Researcher: The target is an inhibitor I9 domain-containing protein from Agaricomycetes.

Target sequence: MPNKYIVVFKDDVTQEQIDEYARNVDQNGGQVTNRYTDVLKGFAAQITDTQLQTFQSLQGEGIIDYVGVFWASAFGDLHR

Starting nanobody, numbered sequentially: QVQLVESGGGLVQAGGSLRLSCAASGSILRNNAMGWYRQAPGKQRELVATIDNGGIINYADSVKGRFTISRDNAKNTVYLQMNSLKPEDTAVYYCRHIDWTEEYASSYWGQGTQVTVSS

Predicted complex (target, then binder):
């Protein structure tokens, strides 16, 4: 069962590029579960280990700002 | 509603070291990351280093081997140890807190701390 991650792209990455990566996730064994278009650009997705390695390789000097593990909350985010 | 307090900036000679701190307070979500960005005059803000709540770390290539990010989860504080500083590292350094839920993702920025590296 693939783990869920947030994938955040750098501000200069176009929405068209982000959408292409999102489609690639869906087509290659993952599942995009939400898209973020306001404060941060990116998506949440269940992704394979191979897809995770690809996104991690794009951090730093690549197009990805941040990749983070999506932890389930026992009480949800309403306890913030 | 996350508040960030940065400290540790200053003036240092090339080759020297500084340690930045950033304490986060307020509504801290389980899903979060903290990090450092910097902006030199006339340039865009760029990533320096990030660390998430699971300890995954990322560095910009220009600082690898010289800067170390670390996190104290009990204090909600992130640190940046900057060694072997170069004049090119001169910038305002901003702390960033990113959090996310299934419904939204948010970003919070500190006010910045000046780092100046003289030759």
């Amino acid at each position: 069962m693939p783990n869920k991650y947030i994938v955040v792209f750098k501000d200069d990455v176009t929405q068209e590029q982000i959408d292409e990566y999102a489609r690639n996730v869906d087509q290659n064994g993952g599942q995009v579960t939400n898209r973020y278009t306001d404060v941060l650009k990116g998506f949440a997705a269940q992704i394979t280990d191979t897809q995770l390695q690809t996104f991690q390789s794009l951090q730093g000097e690549g197009i990805i700002d941040y990749v983070g593990v999506f932890w389930a909350s026992a009480f949800g985010d309403l306890h913030r | 509603q996350v508040q960030l307090v940065e400290s540790g900036g200053g003036l240092v000679q090339a080759g020297g070291s500084l340690r930045l701190s950033c304490a986060a307070s307020g509504s801290i979500l389980r899903n979060n990351a903290m990090g450092w960005y910097r902006q030199a005059p006339g340039k865009q803000r760029e990533l320096v280093a990030t660390i998430d709540n699971g300890g995954i770390i990322n560095y910009a290539d220009s600082v690898k081997g010289r800067f170390t990010i670390s996190r104290d989860n009990a204090k909600n504080t992130v640190y940046l140890q900057m060694n072997s500083l170069k004049p090119e590292d001169t910038a305002v350094y901003y702390c960033r807190h990113i959090d996310w839920t299934e419904e939204y993702a948010s970003s919070y920025w500190g006010q910045g701390t000046q780092v100046t590296v003289s030759s």

Modeller: Every structure and every verdict on binding here comes from computation, not measurement.

Researcher: In the opening round, is binding lost with Asp52Leu in the binder's CDR2?

Modeller: Yes, predicted binding declines. Asp52 hydrogen-bonds to Tyr66 on a target strand, whereas the leucine variant has no reliable docked position. Leucine is similar in shape but cannot accept a hydrogen bond, which may explain the loss. The starting design remains the current lead.

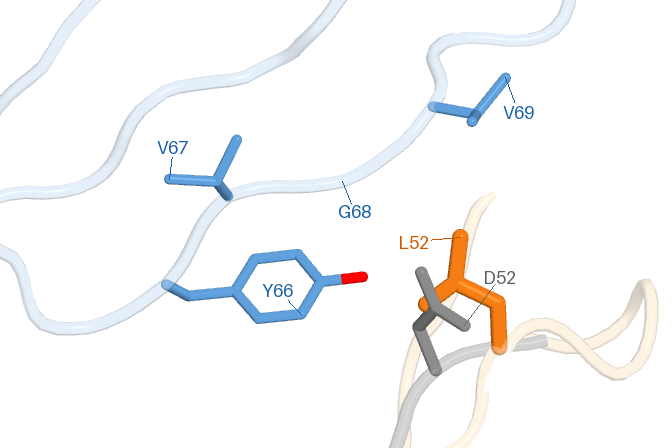
Asp52Leu near target Tyr66, Val67, Gly68 and Val69, with the old side chain gray, the new one orange and target residues blue. Each close-up shows one of several predicted models, with close polar atoms joined by dashes; the discussion ignores those that don't recur across predictions.

Researcher: Would Asn32Thr, in CDR1, strengthen the binder's grip?

Modeller: No, predicted binding stays roughly where it was. Asn32 only grazes the target's Tyr66, and threonine makes no lasting contact, so little seems to be at stake. Binder Glu102 gains a hydrogen bond to target Asn34 without evident benefit, and the mutation is not kept.

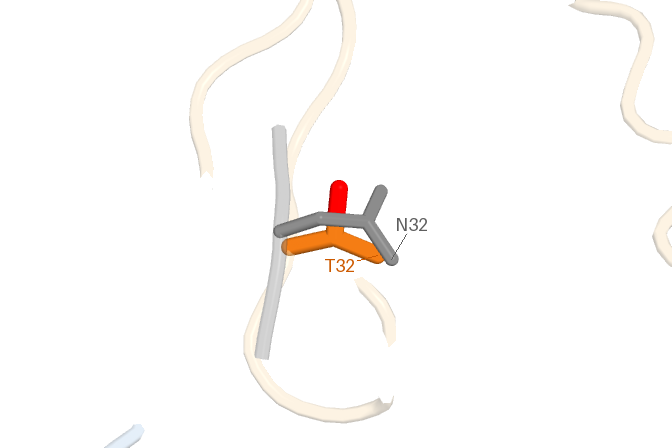
Asn32Thr, with no target residue close enough to draw.

Researcher: What is the expected effect of Asp52Glu together with Glu102Phe?

Modeller: They are expected to diminish binding. In the current lead, Asp52 bonds to target Tyr66, while Glu102 in CDR3 forms a salt bridge with target Lys4, bonds to Asn34 through the backbone and rests against Phe70. The variant cannot be placed with confidence. Phenylalanine removes a charge and glutamate lengthens residue 52, so either could be responsible.

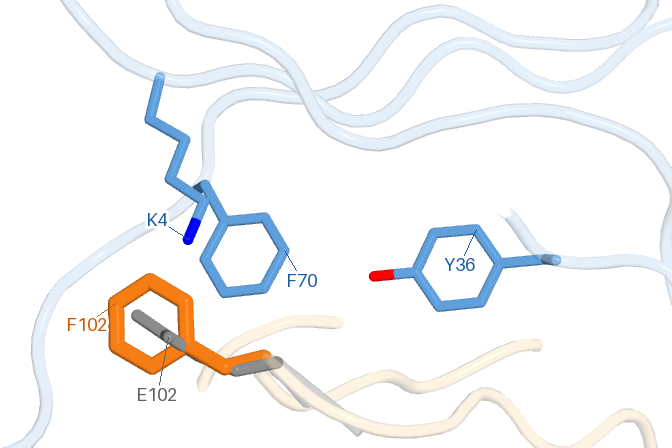
Glu102Phe, laid onto the earlier design's pose, near target Lys4, Tyr36 and Phe70.

Researcher: Does a variant with Asn31Arg and Arg96Val retain, exceed or fall short of the current lead's binding?

Modeller: It is predicted to fall short. Asn31 in CDR1 lies against the target's loop residues Phe70 and Trp71 and hydrogen-bonds to the Trp71 backbone. Arg96 in CDR3 forms a salt bridge with target Asp65. With both replaced, no convincing complex emerges, and the two effects cannot be separated.

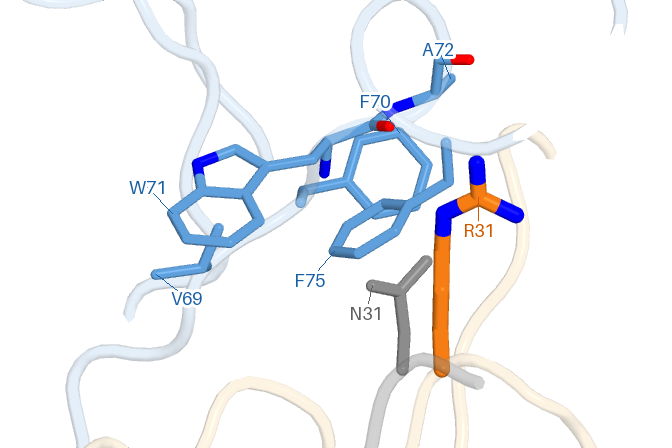
Asn31Arg near target Phe70, Trp71 and Ala72.

Researcher: Is binding lost with Ser27Thr?

Modeller: No, it is predicted to be preserved. Neither serine nor threonine at this CDR1 position keeps in touch with the target, so the extra methyl group probably has little to affect. The current lead stands.

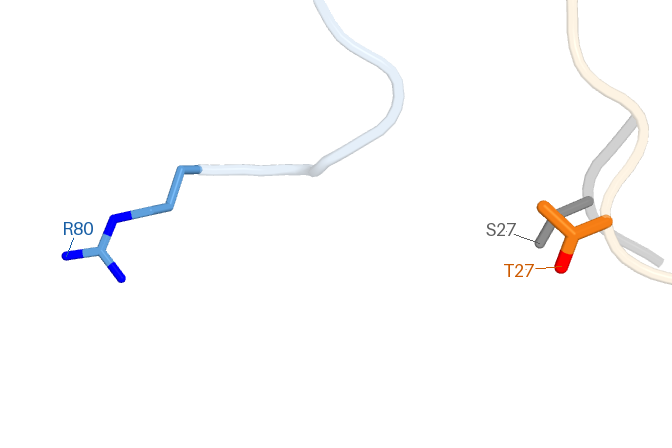
Ser27Thr near target Arg80.

Researcher: Would Tyr104Trp tighten the hold on the target?

Modeller: No, modelled binding is about the same. Tyr104 in CDR3 brushes the target's Tyr36 and Arg80, and tryptophan brushes only Tyr36, so the larger ring finds no real packing. Binder Glu102 again picks up a hydrogen bond to target Asn34, but the current lead is unchanged.

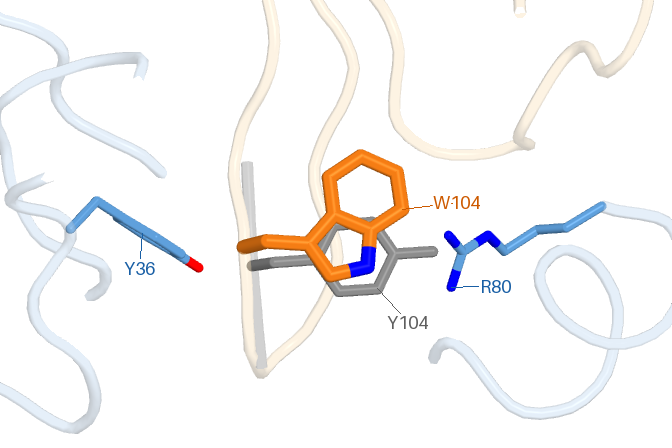
Tyr104Trp near target Tyr36 and Arg80.

Researcher: What should we expect from Ala33Pro?

Modeller: It is expected to weaken binding. Ala33 in CDR1 sits against target Tyr66, and with proline the binder has no dependable pose. Proline restricts the backbone and removes its amide hydrogen, which could distort this close fit. Alanine stays.

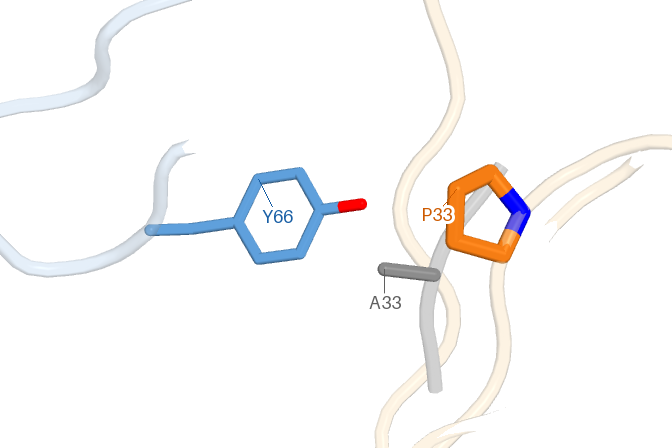
Ala33Pro beside target Tyr66.

Researcher: How does Trp100Ser compare with the current lead?

Modeller: It falls short in predicted binding. Trp100 in CDR3 spreads across the target's strand residues Ile6, Tyr66 and Gly68, as well as Phe70. Because glycine has no side chain, a broad ring can lie close to the strand there. Serine is probably too small and polar to cover that patch, and the docking becomes uncertain.

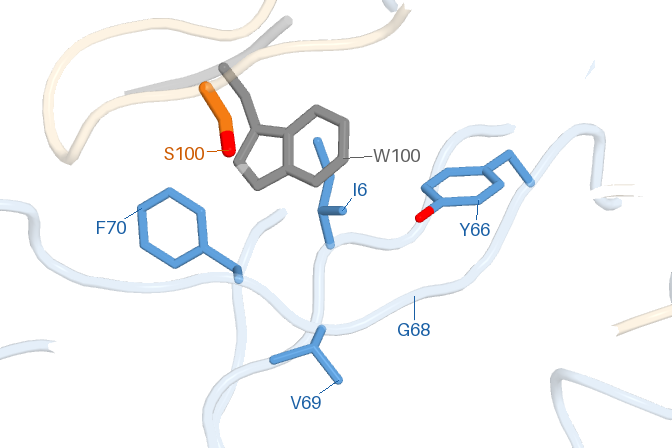
Trp100Ser near target Ile6, Tyr66, Gly68 and Phe70.

Researcher: Is binding lost when Ile98Met and Tyr104Met are combined in CDR3?

Modeller: No, the prediction is a gain. Ile98 only skims target Leu40, whereas Met98 packs against Tyr66. Methionine is flexible and unbranched, and its sulfur sits well against aromatic rings. Met104 touches target Tyr36 as lightly as tyrosine does and loses the faint contact with Arg80. The new packing is a plausible cause, though neither mutation is tested alone. Both enter the current lead.

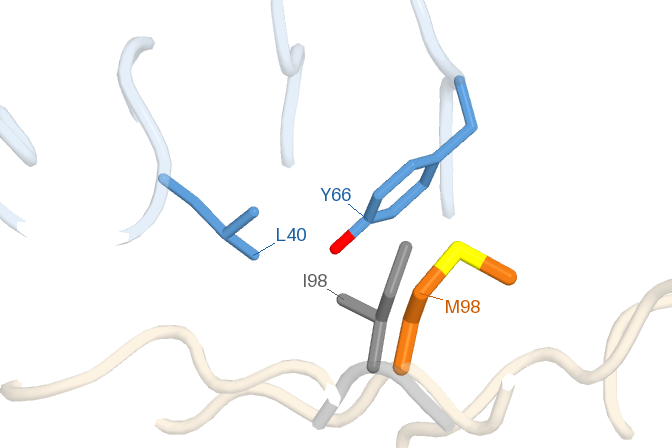
Ile98Met near target Leu40 and Tyr66.

Researcher: Would Arg96Phe with Glu103Ser strengthen that new lead?

Modeller: No, the predicted grip is far weaker. In the current lead, Arg96 pairs with target Asp65, and Glu103, also in CDR3, just reaches target Tyr36. The variant has no trustworthy pose. A bulky nonpolar ring might sit badly near the aspartate, but the serine could contribute too.

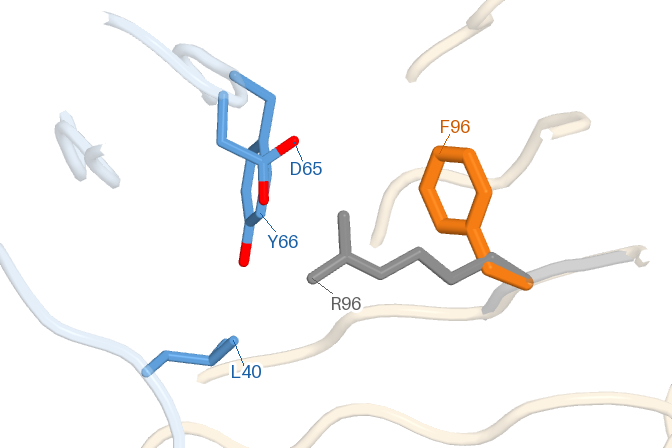
Arg96Phe, laid onto the earlier design's pose, near target Leu40, Asp65 and Tyr66.

Researcher: What is the expected effect of Asp52Glu paired with Glu102Leu?

Modeller: It is expected to diminish binding greatly. In this lead, Asp52 only grazes target Val69, while Glu102 keeps its salt bridge to Lys4 and its backbone bond to Asn34. The variant finds no secure placement. Leucine cannot pair with lysine, a plausible cost, but both nonpolar replacements at 102 come with Asp52Glu, so the cause stays open.

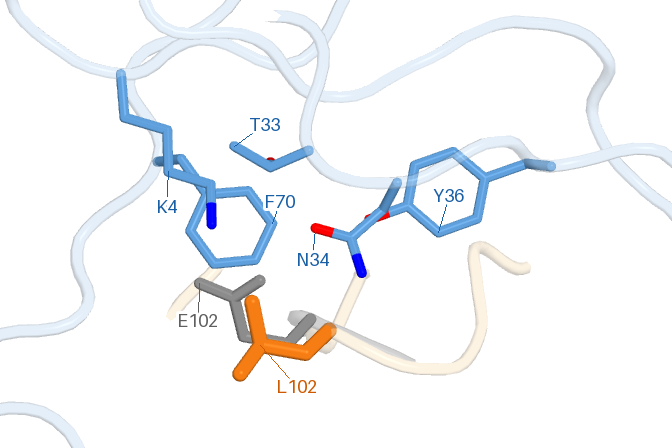
Glu102Leu near target Lys4, Thr33, Asn34, Tyr36 and Phe70.

Researcher: Does Asn31Phe match, exceed or fall short of the current lead?

Modeller: It is predicted to fall far short. Asn31 leans on target Phe70 and bonds to the backbone of Trp71, while the phenylalanine variant cannot be docked reliably. Despite the aromatic neighbors, this spot seems to need a compact polar side chain. That would also fit the earlier decline with the pair containing Asn31Arg.

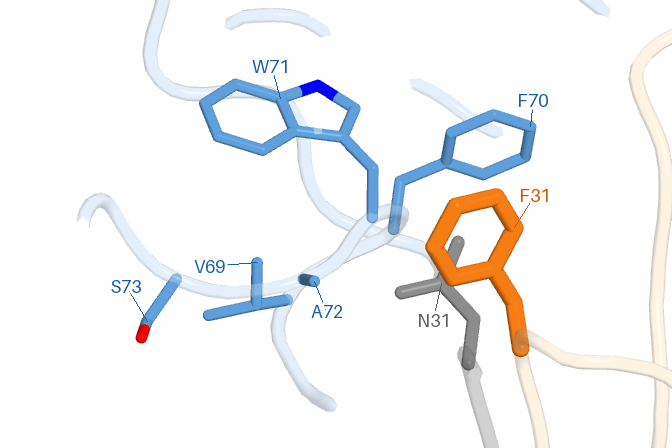
Asn31Phe near target Phe70, Trp71, Ala72 and Ser73.

Researcher: Is binding lost with Asn53Leu?

Modeller: Yes, modelled binding declines. Asn53 in CDR2 has only a glancing contact with target Trp71, and leucine packs against that ring. More packing might be expected to help, so the contacts do not explain this result. Asparagine stays.

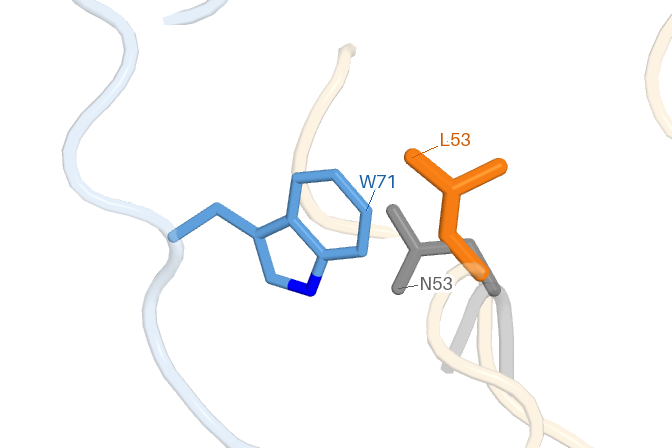
Asn53Leu beside target Trp71.

Researcher: Would Asn58Arg strengthen the grip?

Modeller: Yes, it is predicted to strengthen binding. Asn58 in CDR2 barely reaches the target's Gln59 and Gly60, while arginine lies against Gln59 in its loop. No salt bridge appears, so the benefit may come from the longer side chain covering more of this polar surface. Arg58 joins the current lead.

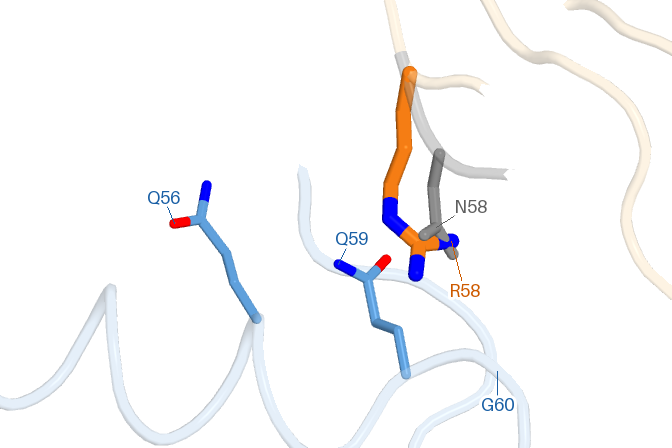
Asn58Arg near target Gln56, Gln59 and Gly60.

Researcher: What is Thr101Ser expected to do?

Modeller: It is expected to have essentially no effect. This CDR3 residue hydrogen-bonds to target Tyr36 through the backbone, which serine does equally well, so the methyl group appears dispensable. Elsewhere, binder Glu102 gains a hydrogen bond to target Asn34, and binder Arg30 loses its packing against target Ser73. The current lead keeps threonine.

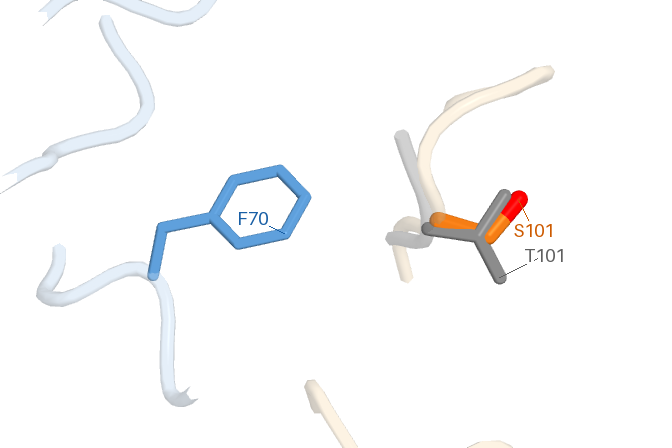
Thr101Ser near target Phe70.

Researcher: Does Arg96His retain, exceed or fall short of the current lead's binding?

Modeller: It retains it in the prediction. The salt bridge to target Asp65 disappears and histidine makes no stable contact, so that bridge seems unnecessary in this lead. Its loss alone is therefore a poor explanation for the declines with valine or phenylalanine here. Their nonpolar character or their companion mutations could be responsible. Arg96 stays, as histidine brings no gain.

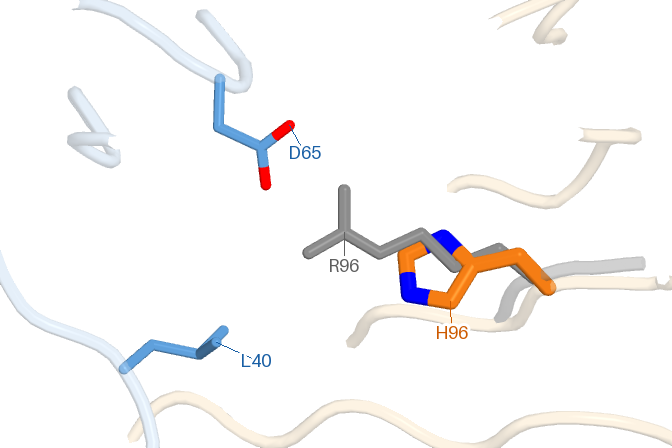
Arg96His near target Leu40 and Asp65.

Researcher: Is binding lost with Arg58Asn plus Glu102Gln?

Modeller: Yes, predicted binding drops sharply. Asn58 still packs against target Gln59. Gln102 keeps the backbone bond to target Asn34 and rests on Phe70, but loses glutamate's salt bridge to Lys4 and hydrogen bond to Thr33. Binder Leu29 gains contact with target Leu78, while binder Arg30 leaves target Ser73.

Reverting residue 58 undoes an earlier gain, which probably accounts for part of the drop. Its size suggests that the charge at 102 matters too, since glutamine has nearly the same shape but is neutral. Neither mutation is kept.

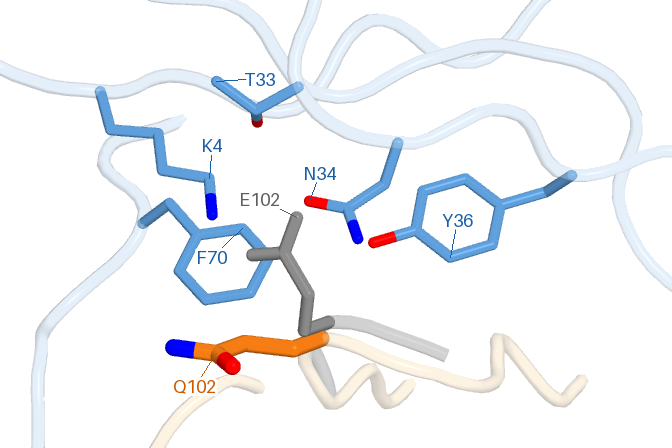
Glu102Gln near target Lys4, Thr33, Asn34, Tyr36 and Phe70.

Researcher: Would Asp99Glu improve the binder's hold?

Modeller: Yes, modelled binding strengthens. Neither acid at this CDR3 position makes a persistent target contact, but binder Asn53 gains a hydrogen bond to target Trp71. The longer side chain may subtly shift the binder's loops, although the contacts do not show how. Glu99 is carried forward.

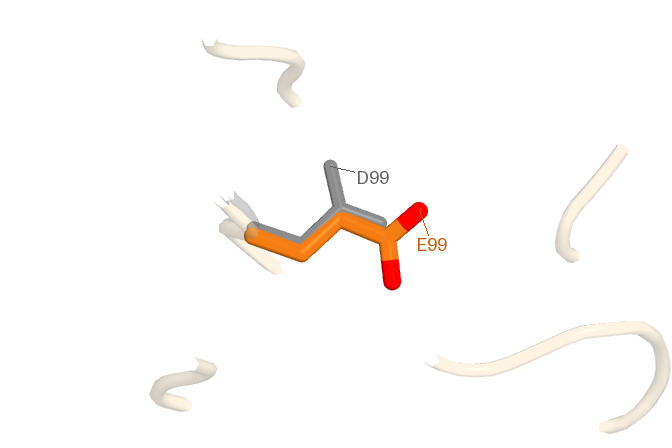
Asp99Glu, with no target residue close enough to draw.

Researcher: Which design is best overall?

Modeller: The one carrying Asn58Arg, Ile98Met, Asp99Glu and Tyr104Met. It is predicted to bind far better than the starting nanobody, with a confidently modelled interface.

Its sequence is: QVQLVESGGGLVQAGGSLRLSCAASGSILRNNAMGWYRQAPGKQRELVATIDNGGIIRYADSVKGRFTISRDNAKNTVYLQMNSLKPEDTAVYYCRHMEWTEEMASSYWGQGTQVTVSS

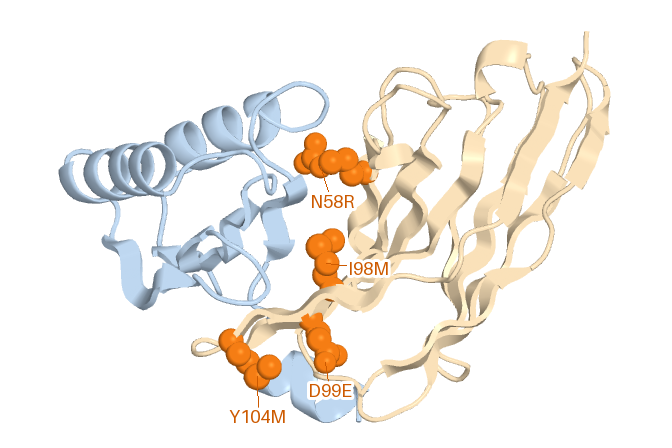
The whole final complex, with the target pale blue, the binder pale orange and side chains that differ from the start as orange spheres.

Researcher: What does this target want from a binder?

Modeller: The predictions favor nonpolar cover for the target's strand surface around Tyr66: a broad aromatic at binder position 100, a small alanine at 33 and a flexible methionine at 98, though that methionine is only tested alongside Met104. Binder Thr50 also packs on Tyr66, while Ala105 and Ser107 meet target Leu40.

Around the target's Phe70 and Trp71 loop, they favor compact hydrogen-bonding side chains at binder positions 31, 52 and 53, with Ile56 adding packing. A long arginine at 58 suits target Gln59. Glutamate at 102 appears to suit target Lys4 and Thr33, though that evidence comes from paired mutations, and backbone bonds at 101 and 102 hold the strand bearing Asn34 and Tyr36. Glutamate is also preferred at 99, apparently indirectly.

Binder Tyr37 and Arg96 both engage target Asp65, but histidine is tolerated at 96, as are the modest swaps at 27, 32, 101 and 104. The predictions argue against shrinking Trp100, placing proline at 33, removing the charge at 102, or putting hydrophobic side chains at 31, 52 or 53 just because the target has aromatic rings nearby.